# Substitutions in a minibinder against phosphopantetheine adenylyltransferase

The target was bacterial phosphopantetheine adenylyltransferase.

Target sequence: MVRALFPGTFDPIHLGHIDIATRASRLFDEVVMAVYDKPLKNLMFSPDERISLVREAFKDNSKITVTGYSGLTVDFAHKIDAHVVVRGLRVFSDFEFEFRMALANQRLADDIETIALITAEQHTFLSSSTVREIAMLNGNVSSMVPPHVNSALRAKVINMGEQSLPNALRD

Starting binder sequence: GKKKGARFLIVFIDYSDEDYERILDEFLKIAEKAHKSGGPDSYPIIEVLAKGVEQIAKKVKDPKLREKARKVYEKLIEMLKKLR

Computed backbone of the complex, before any changes:
């Protein structure tokens, strides 16, 4: 059993994440989508909502499992007997950050390897923050997220509108 | 002990030759920036990129693009030699 860990907040999961996880599932027996489950400021979805959105996205891929986690990523990797962390790269824009994070993780746990998969060209502009920002401005994100995520974004924006014009784009 | 050192590996699954050409161009840009800076991360950055370019050279279908990948690889290896 070779298990890899794909950690993130996924607020929300988008097609770029799904592409990377799907590619990773061809390399490993299991890919664990590990959703950071502590409440954080500036997140649109609760931990349970984010886990549910990720789980639905992979309902038809038996190699991908979903769980919440907290604390250091490397500690969770050891807990589930995973020695590989998977990350996506939009190459030029993400390289320095991901390289430094991999070095930091290796310093914390030298038995854990980071592999990076390059984002396909059609997804190079995707980030969860861009998706959230467009949705909050009532823009169309149907080309960026799966339909169930699109529906969840629309529902969240409607609730915010019913709460008398919140400052949705501010921390 | 002598456990494996830090590993940051770029892996390629199901990319088109058009994707590989874009990636080669971006890898060369990153390597040139790192080489020019000459900082402590320059060598390991260029090494990771060179390993990625080597994988690309084996996977591309178009012979002209394969030759481009080999030339990029040679440039990165030369940068590594100068940083030693």
């Amino acid at each position: 059993m070779v298990r890899a860990l794909f950690p993130g907040t996924f607020d929300p999961i988008h097609l770029g994440h799904i592409d990377i996880a799907t590619r990773a599932s061809r390399l490993f027996d299991e890919v664990v989508m590990a959703v950071y489950d502590k409440p954080l400021k500036n997140l649109m979805f609760s931990p349970d909502e984010r886990i549910s959105l990720v789980r639905e996205a992979f309902k038809d891929n038996s190699k991908i499992t979903v769980t919440g986690y907290s604390g250091l990523t490397v500690d969770f990797a050891h807990k589930i007997d995973a020695h590989v962390v998977v990350r996506g790269l939009r190459v030029f824009s993400d390289f320095e950050f991901e390289f430094r994070m991999a070095l930091a993780n290796q310093r914390l746990a030298d038995d854990i390897e980071t592999i990076a998969l390059i984002t396909a060209e059609q997804h190079t502009f995707l980030s969860s923050s861009t998706v959230r920002e467009i949705a909050m401005l009532n823009g169309n994100v149907s080309s960026m997220v799966p339909p169930h995520v699109n529906s969840a974004l629309r529902a969240k924006v409607i609730n915010m509108g019913e709460q008398s014009l919140p400052n949705a784009l501010r921390d | 002990g002598k456990k494996k050192g830090a590993r940051f590996l770029i892996v390629f699954i199901d990319y088109s030759d058009e994707d590989y050409e874009r990636i080669l161009d971006e890898f060369l840009k990153i390597a040139e920036k790192a080489h020019k800076s000459g900082g402590p991360d320059s060598y390991p950055i260029i090494e990771v990129l060179a390993k990625g370019v080597e994988q690309i050279a084996k996977k591309v279908k178009d012979p002209k693009l394969r030759e481009k990948a080999r030339k990029v690889y040679e440039k990165l290896i030369e940068m590594l030699k100068k940083l030693r």

All structures and outcomes described here are model-based predictions, and none was tested experimentally.

## The binder helices

Under I23L and E26D, both in binder helix 1, the predicted affinity moved sharply downward. L23 lay against target I118 as I23 had, and the shorter D26 settled against target F92, which E26 had only grazed. Binder R7 gained polar contacts with target Q106 and E113, while binder V11 lost target L27. These contacts did not explain so large a loss, and neither substitution could be blamed alone. The starting design remained the parent.

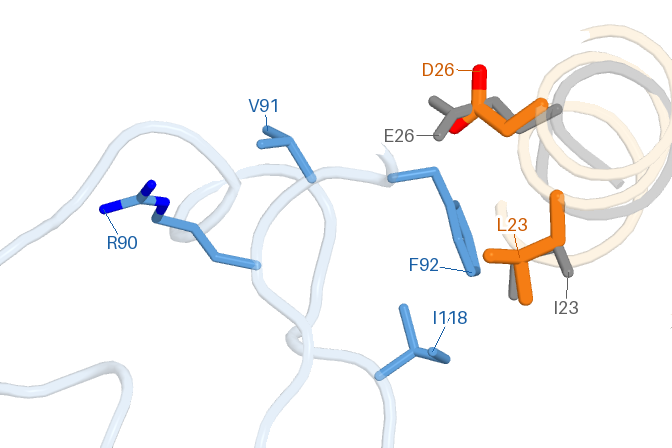
Binder I23L and E26D with target R90, V91, F92 and I118, showing old side chains in gray, new ones in orange and target residues in blue. Only one of the repeated predictions is pictured each time, with dashes for its possible hydrogen bonds; a bond that most other predictions lack is treated as absent in the text.

Checked in silico, I45K in helix 2 looked like an upgrade. Binder K45 kept the isoleucine's packing against target F95 and F99 and added a salt bridge to target E96. Lysine probably suited this site because its methylene groups can cover aromatic rings while its amine reaches a neighbouring carboxylate. This variant became the parent.

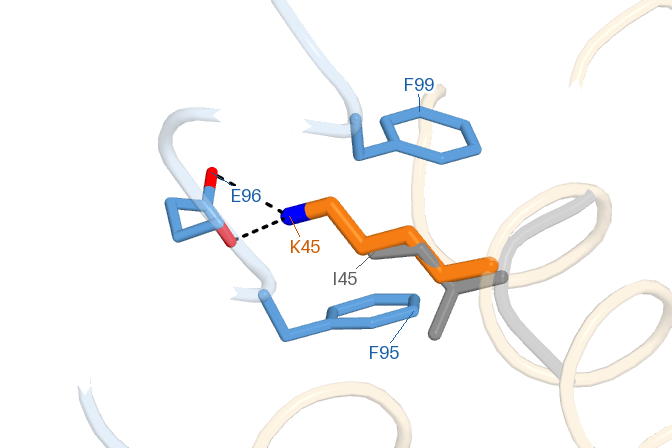
Binder I45K with target F95, E96 and F99.

## The strand and its surroundings

With the parent as the baseline, the loop substitution D14Y left predicted affinity about level. The backbone hydrogen bond to target R23 remained, while a salt bridge to target R26 gave way to packing against the same arginine. One interaction may have compensated for the other. D14 was retained.

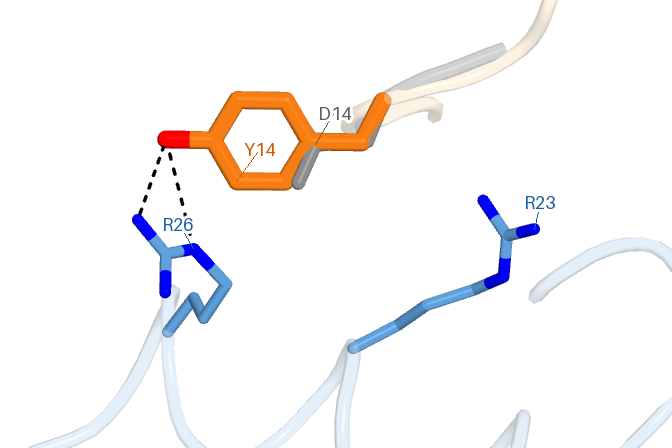
Binder D14Y with target R23 and R26.

When the binder carried L9Y in the strand and D19E in helix 1, its modelled affinity held steady. Y9 preserved the packing against target E113 and the backbone hydrogen bonds to target T114 and A116. E19 only brushed target A120 and E121, giving up both a hydrogen bond to the E121 backbone and a close approach of like charges, effects that may have cancelled. Neither substitution was kept.

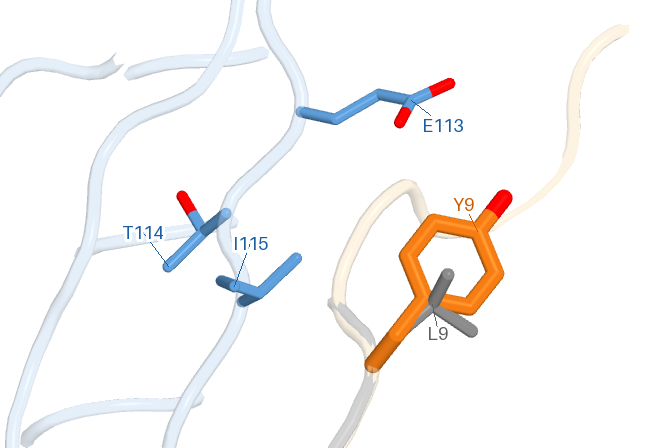
Binder L9Y with target E113, T114 and I115.

For the R7K variant, altered in the loop before the strand, the computed strength of binding persisted. Lysine lost the arginine's packing against target Q106 and its hydrogen bond to the backbone of target D110, but kept the main-chain pairing with target T114. The lost contacts therefore appeared to contribute little. The parent was unchanged.

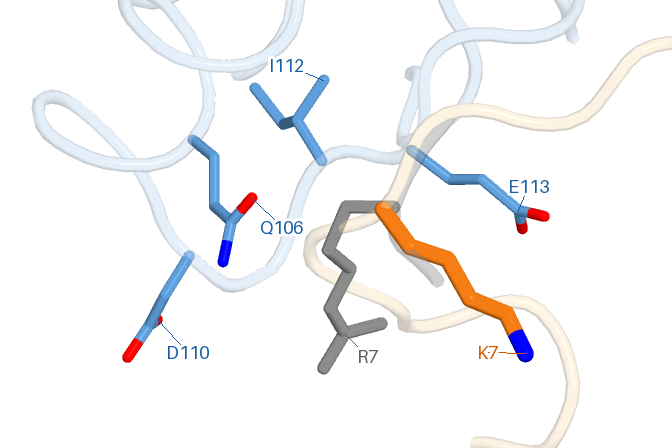
Binder R7K with target Q106, D110, I112 and E113.

Under L9A in the strand and V48R in helix 2, the predicted affinity moved downward. A9 kept its backbone pairing but no longer reached target E113. V48 had lightly touched target F95 and F99, whereas R48 grazed only F99. Binder I10, F12 and E26 also lost their packing against target L89, I118 and V91, respectively. Looser packing may have caused the decline, but this step did not separate the substitutions, and both were dropped.

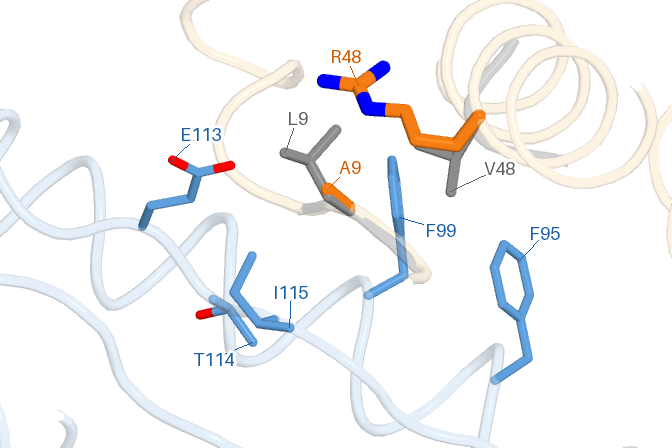
Binder L9A and V48R with target F95, F99, E113, T114 and I115.

## Side chains of helix 1 and the strand

Evaluated in silico, F27Y in helix 1 looked like a large downgrade. Binder F27 had rested against target V91 and I118, whereas Y27 made only marginal contact with I118. Nearby, binder E26 and K29 lost interactions with target F92, and binder I30 lost target V91. The added hydroxyl was probably hard to accommodate in this nonpolar patch, disturbing the helix's fit. F27 was retained.

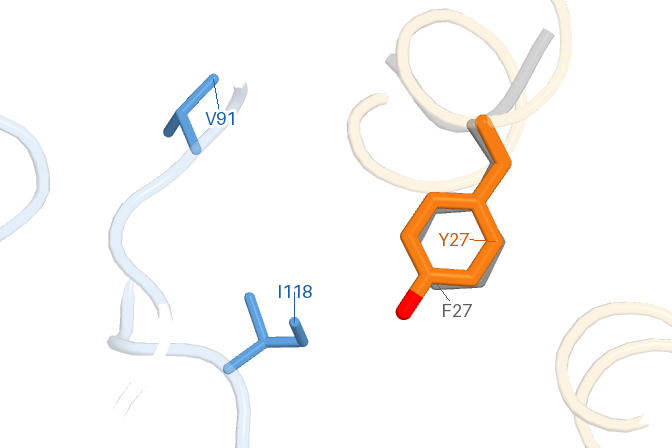
Binder F27Y with target V91 and I118.

Relative to the parent, I10M in the strand lowered the predicted affinity. Methionine kept target L89 and I118 and also reached F95 and A116. Elsewhere, binder V48 gained target F95, binder V11 exchanged target L117 for L27, and binder E26 lost interactions with target V91 and F92. The longer side chain may have unsettled its neighbours, and it lacked the β-branching that favors a strand. It was not adopted.

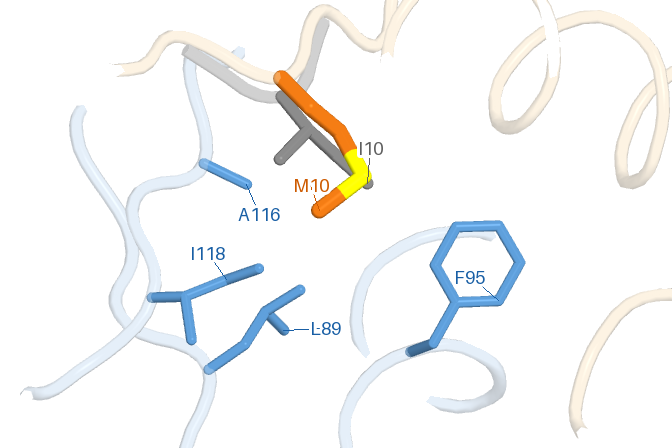
Binder I10M with target L89, F95, A116 and I118.

When the binder carried L9Y alone, its expected affinity held steady. Tyrosine, like leucine, lay against target E113 and paired through its backbone with target T114 and A116, although binder V11 lost target L117. This strand position seemed to have room for a ring without benefiting from it, and the parent kept L9.

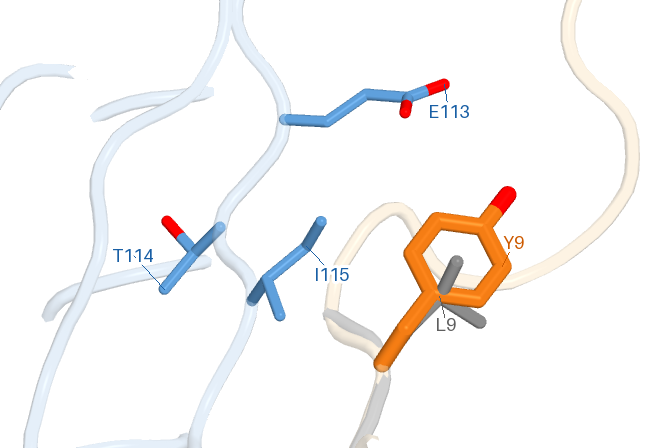
Binder L9Y beside target E113, T114 and I115.

For the I10Y variant, the predicted strength of binding shrank greatly. Y10 kept target I118 and gained F95 and A116, but lost target L89, which binder F8 now contacted. As with methionine, binder V11 shifted from target L117 to L27, and binder E26 lost its hydrogen bond to the backbone of target F92. Both results suggested that this strand site preferred a compact, branched side chain. I10 stayed.

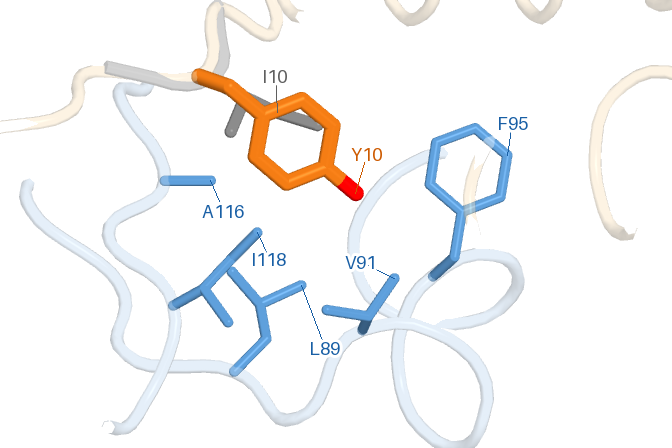
Binder I10Y with target L89, V91, F95, A116 and I118.

## The loops and neighbouring helices

Under G5P, in the N-terminal loop, the modelled affinity did not move appreciably. Neither glycine nor proline made a lasting contact with the target, so restricting the backbone here apparently offered little. The substitution was not kept.

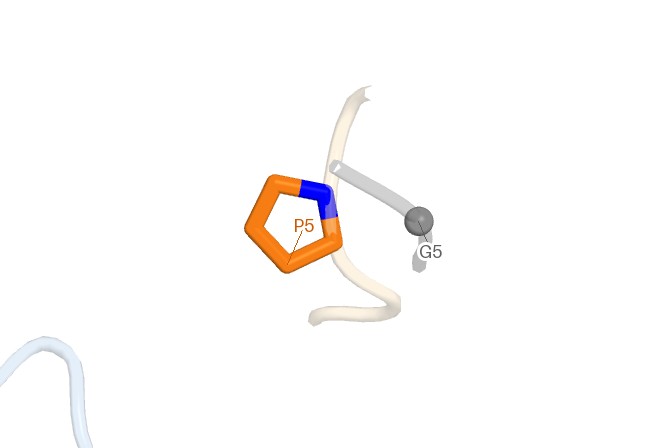
Binder G5P, with no target residue close enough to be drawn.

Checked in silico, K4R with A6V in the same loop looked like an upgrade. Neither original residue had engaged the target consistently. V6 now packed against target F99 and L103, while R4 just reached target Q106. Binder R7 and V11 gained packing against target D110 and L27, respectively. Valine's coverage of hydrophobic surface was a plausible explanation, but neither substitution was tried alone. Both passed into the new parent.

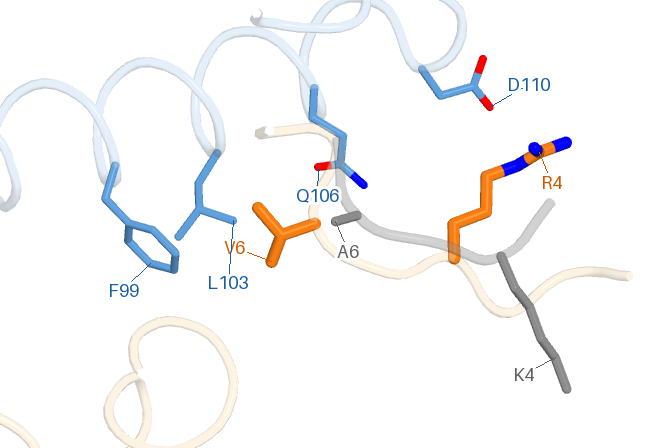
Binder K4R and A6V with target F99, L103, Q106 and D110.

Against this parent, I13E in the loop after the strand kept predicted affinity at baseline. Glutamate preserved the backbone hydrogen bond to target R23 and the packing against target R26 and L27, and added packing against R23. Despite its charge, it formed no salt bridge with either arginine, which may explain the lack of benefit. I13 was retained.

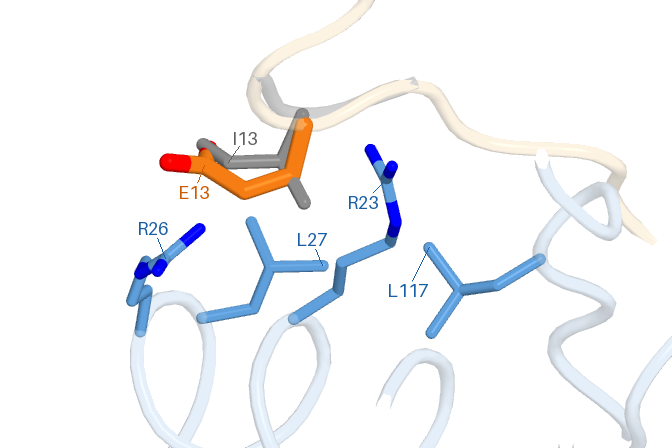
Binder I13E with target R23, R26, L27 and L117.

When the binder carried F12Y in that loop, its predicted affinity fell steeply. F12 had packed against target I118, but Y12 scarcely reached it, and binder I30 lost target V91. As at binder position 27, a hydroxyl seemed poorly suited to the nonpolar surroundings of target I118. The variant was set aside.

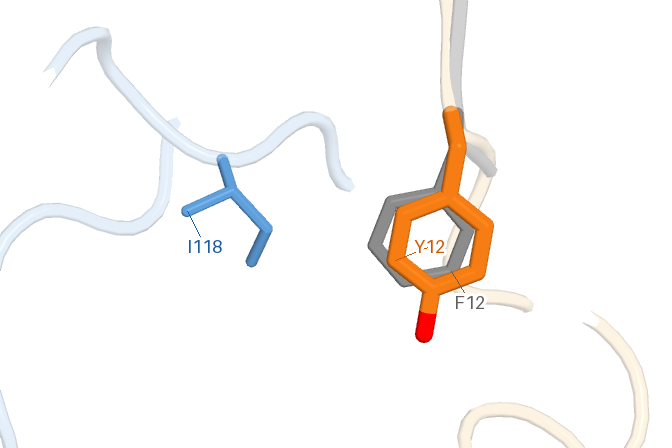
Binder F12Y with target I118.

For the variant combining F12Y with P44Y in helix 2, the computed strength of binding shrank. Y12 kept its packing against target I118 this time, and Y44 lay against target F99 as proline had. Binder V48 gained target F95, while binder V11 lost target L27 and L117. The decline was milder than with F12Y alone, suggesting partial compensation by P44Y, which was not tried by itself. Neither was carried forward.

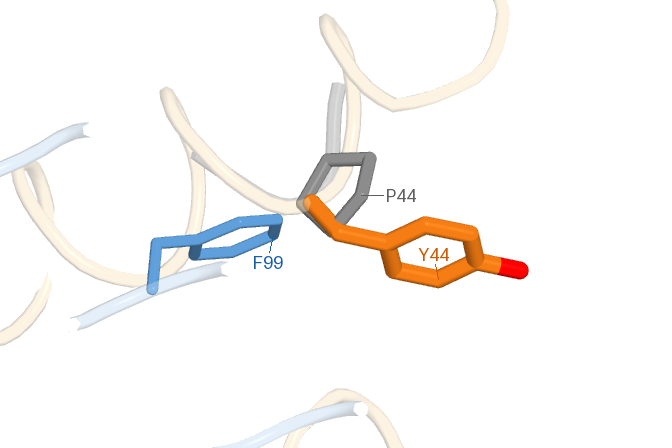
Binder P44Y with target F99.

Under I23T in helix 1, the predicted affinity moved upward. Threonine still lay against target I118. Binder D19 gained packing against target A120 and binder R22 formed a salt bridge with target E121, although binder I10 and V11 lost target I118 and L117, respectively. The smaller side chain may have let the helix settle closer to the target loop bearing E121. The substitution was kept.

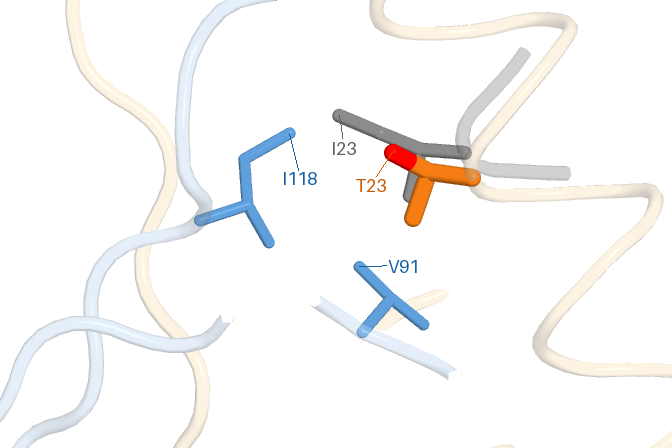
Binder I23T with target V91 and I118.

## The interface as a whole

The best design carried K4R, A6V, I23T and I45K. It was predicted to bind far better than the starting design, and its interface was modelled with confidence.

Final binder sequence: GKKRGVRFLIVFIDYSDEDYERTLDEFLKIAEKAHKSGGPDSYPKIEVLAKGVEQIAKKVKDPKLREKARKVYEKLIEMLKKLR

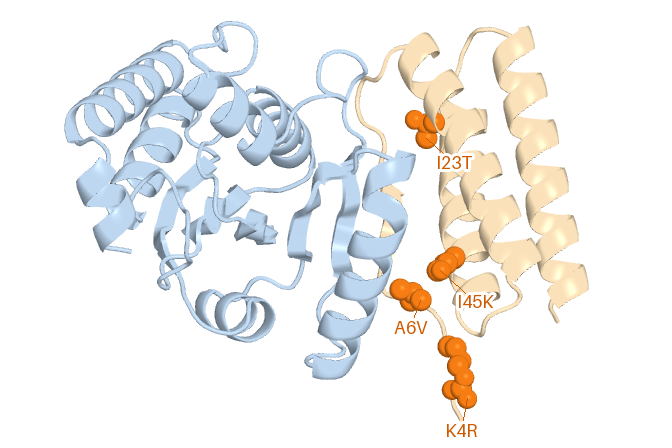
The final complex, with the target in pale blue, the binder in pale orange and side chains that differ from the start as orange spheres.

The predictions favored a binder whose backbone at R7, L9 and V11 paired with target T114 and A116, flanked by hydrophobic packing. Binder V6, F8, P44, K45 and L49 covered the target helix bearing F95, F99 and L103. Binder I10, F12, F27 and I30 met the nonpolar surface around target L89, V91, F92 and I118. Isoleucine was preferred at binder position 10, phenylalanine at 12 and 27, and the small threonine at 23. Complementary charges bordered this packing, with binder K45, D41, R22 and D14 bridging to target E96, R100, E121 and R26, respectively.

Binder positions 5, 7, 9, 13 and 14 each tolerated a replacement without predicted gain. The predictions disfavored tyrosine at 12 or 27, longer or bulkier side chains at 10, and the pairs I23L with E26D and L9A with V48R.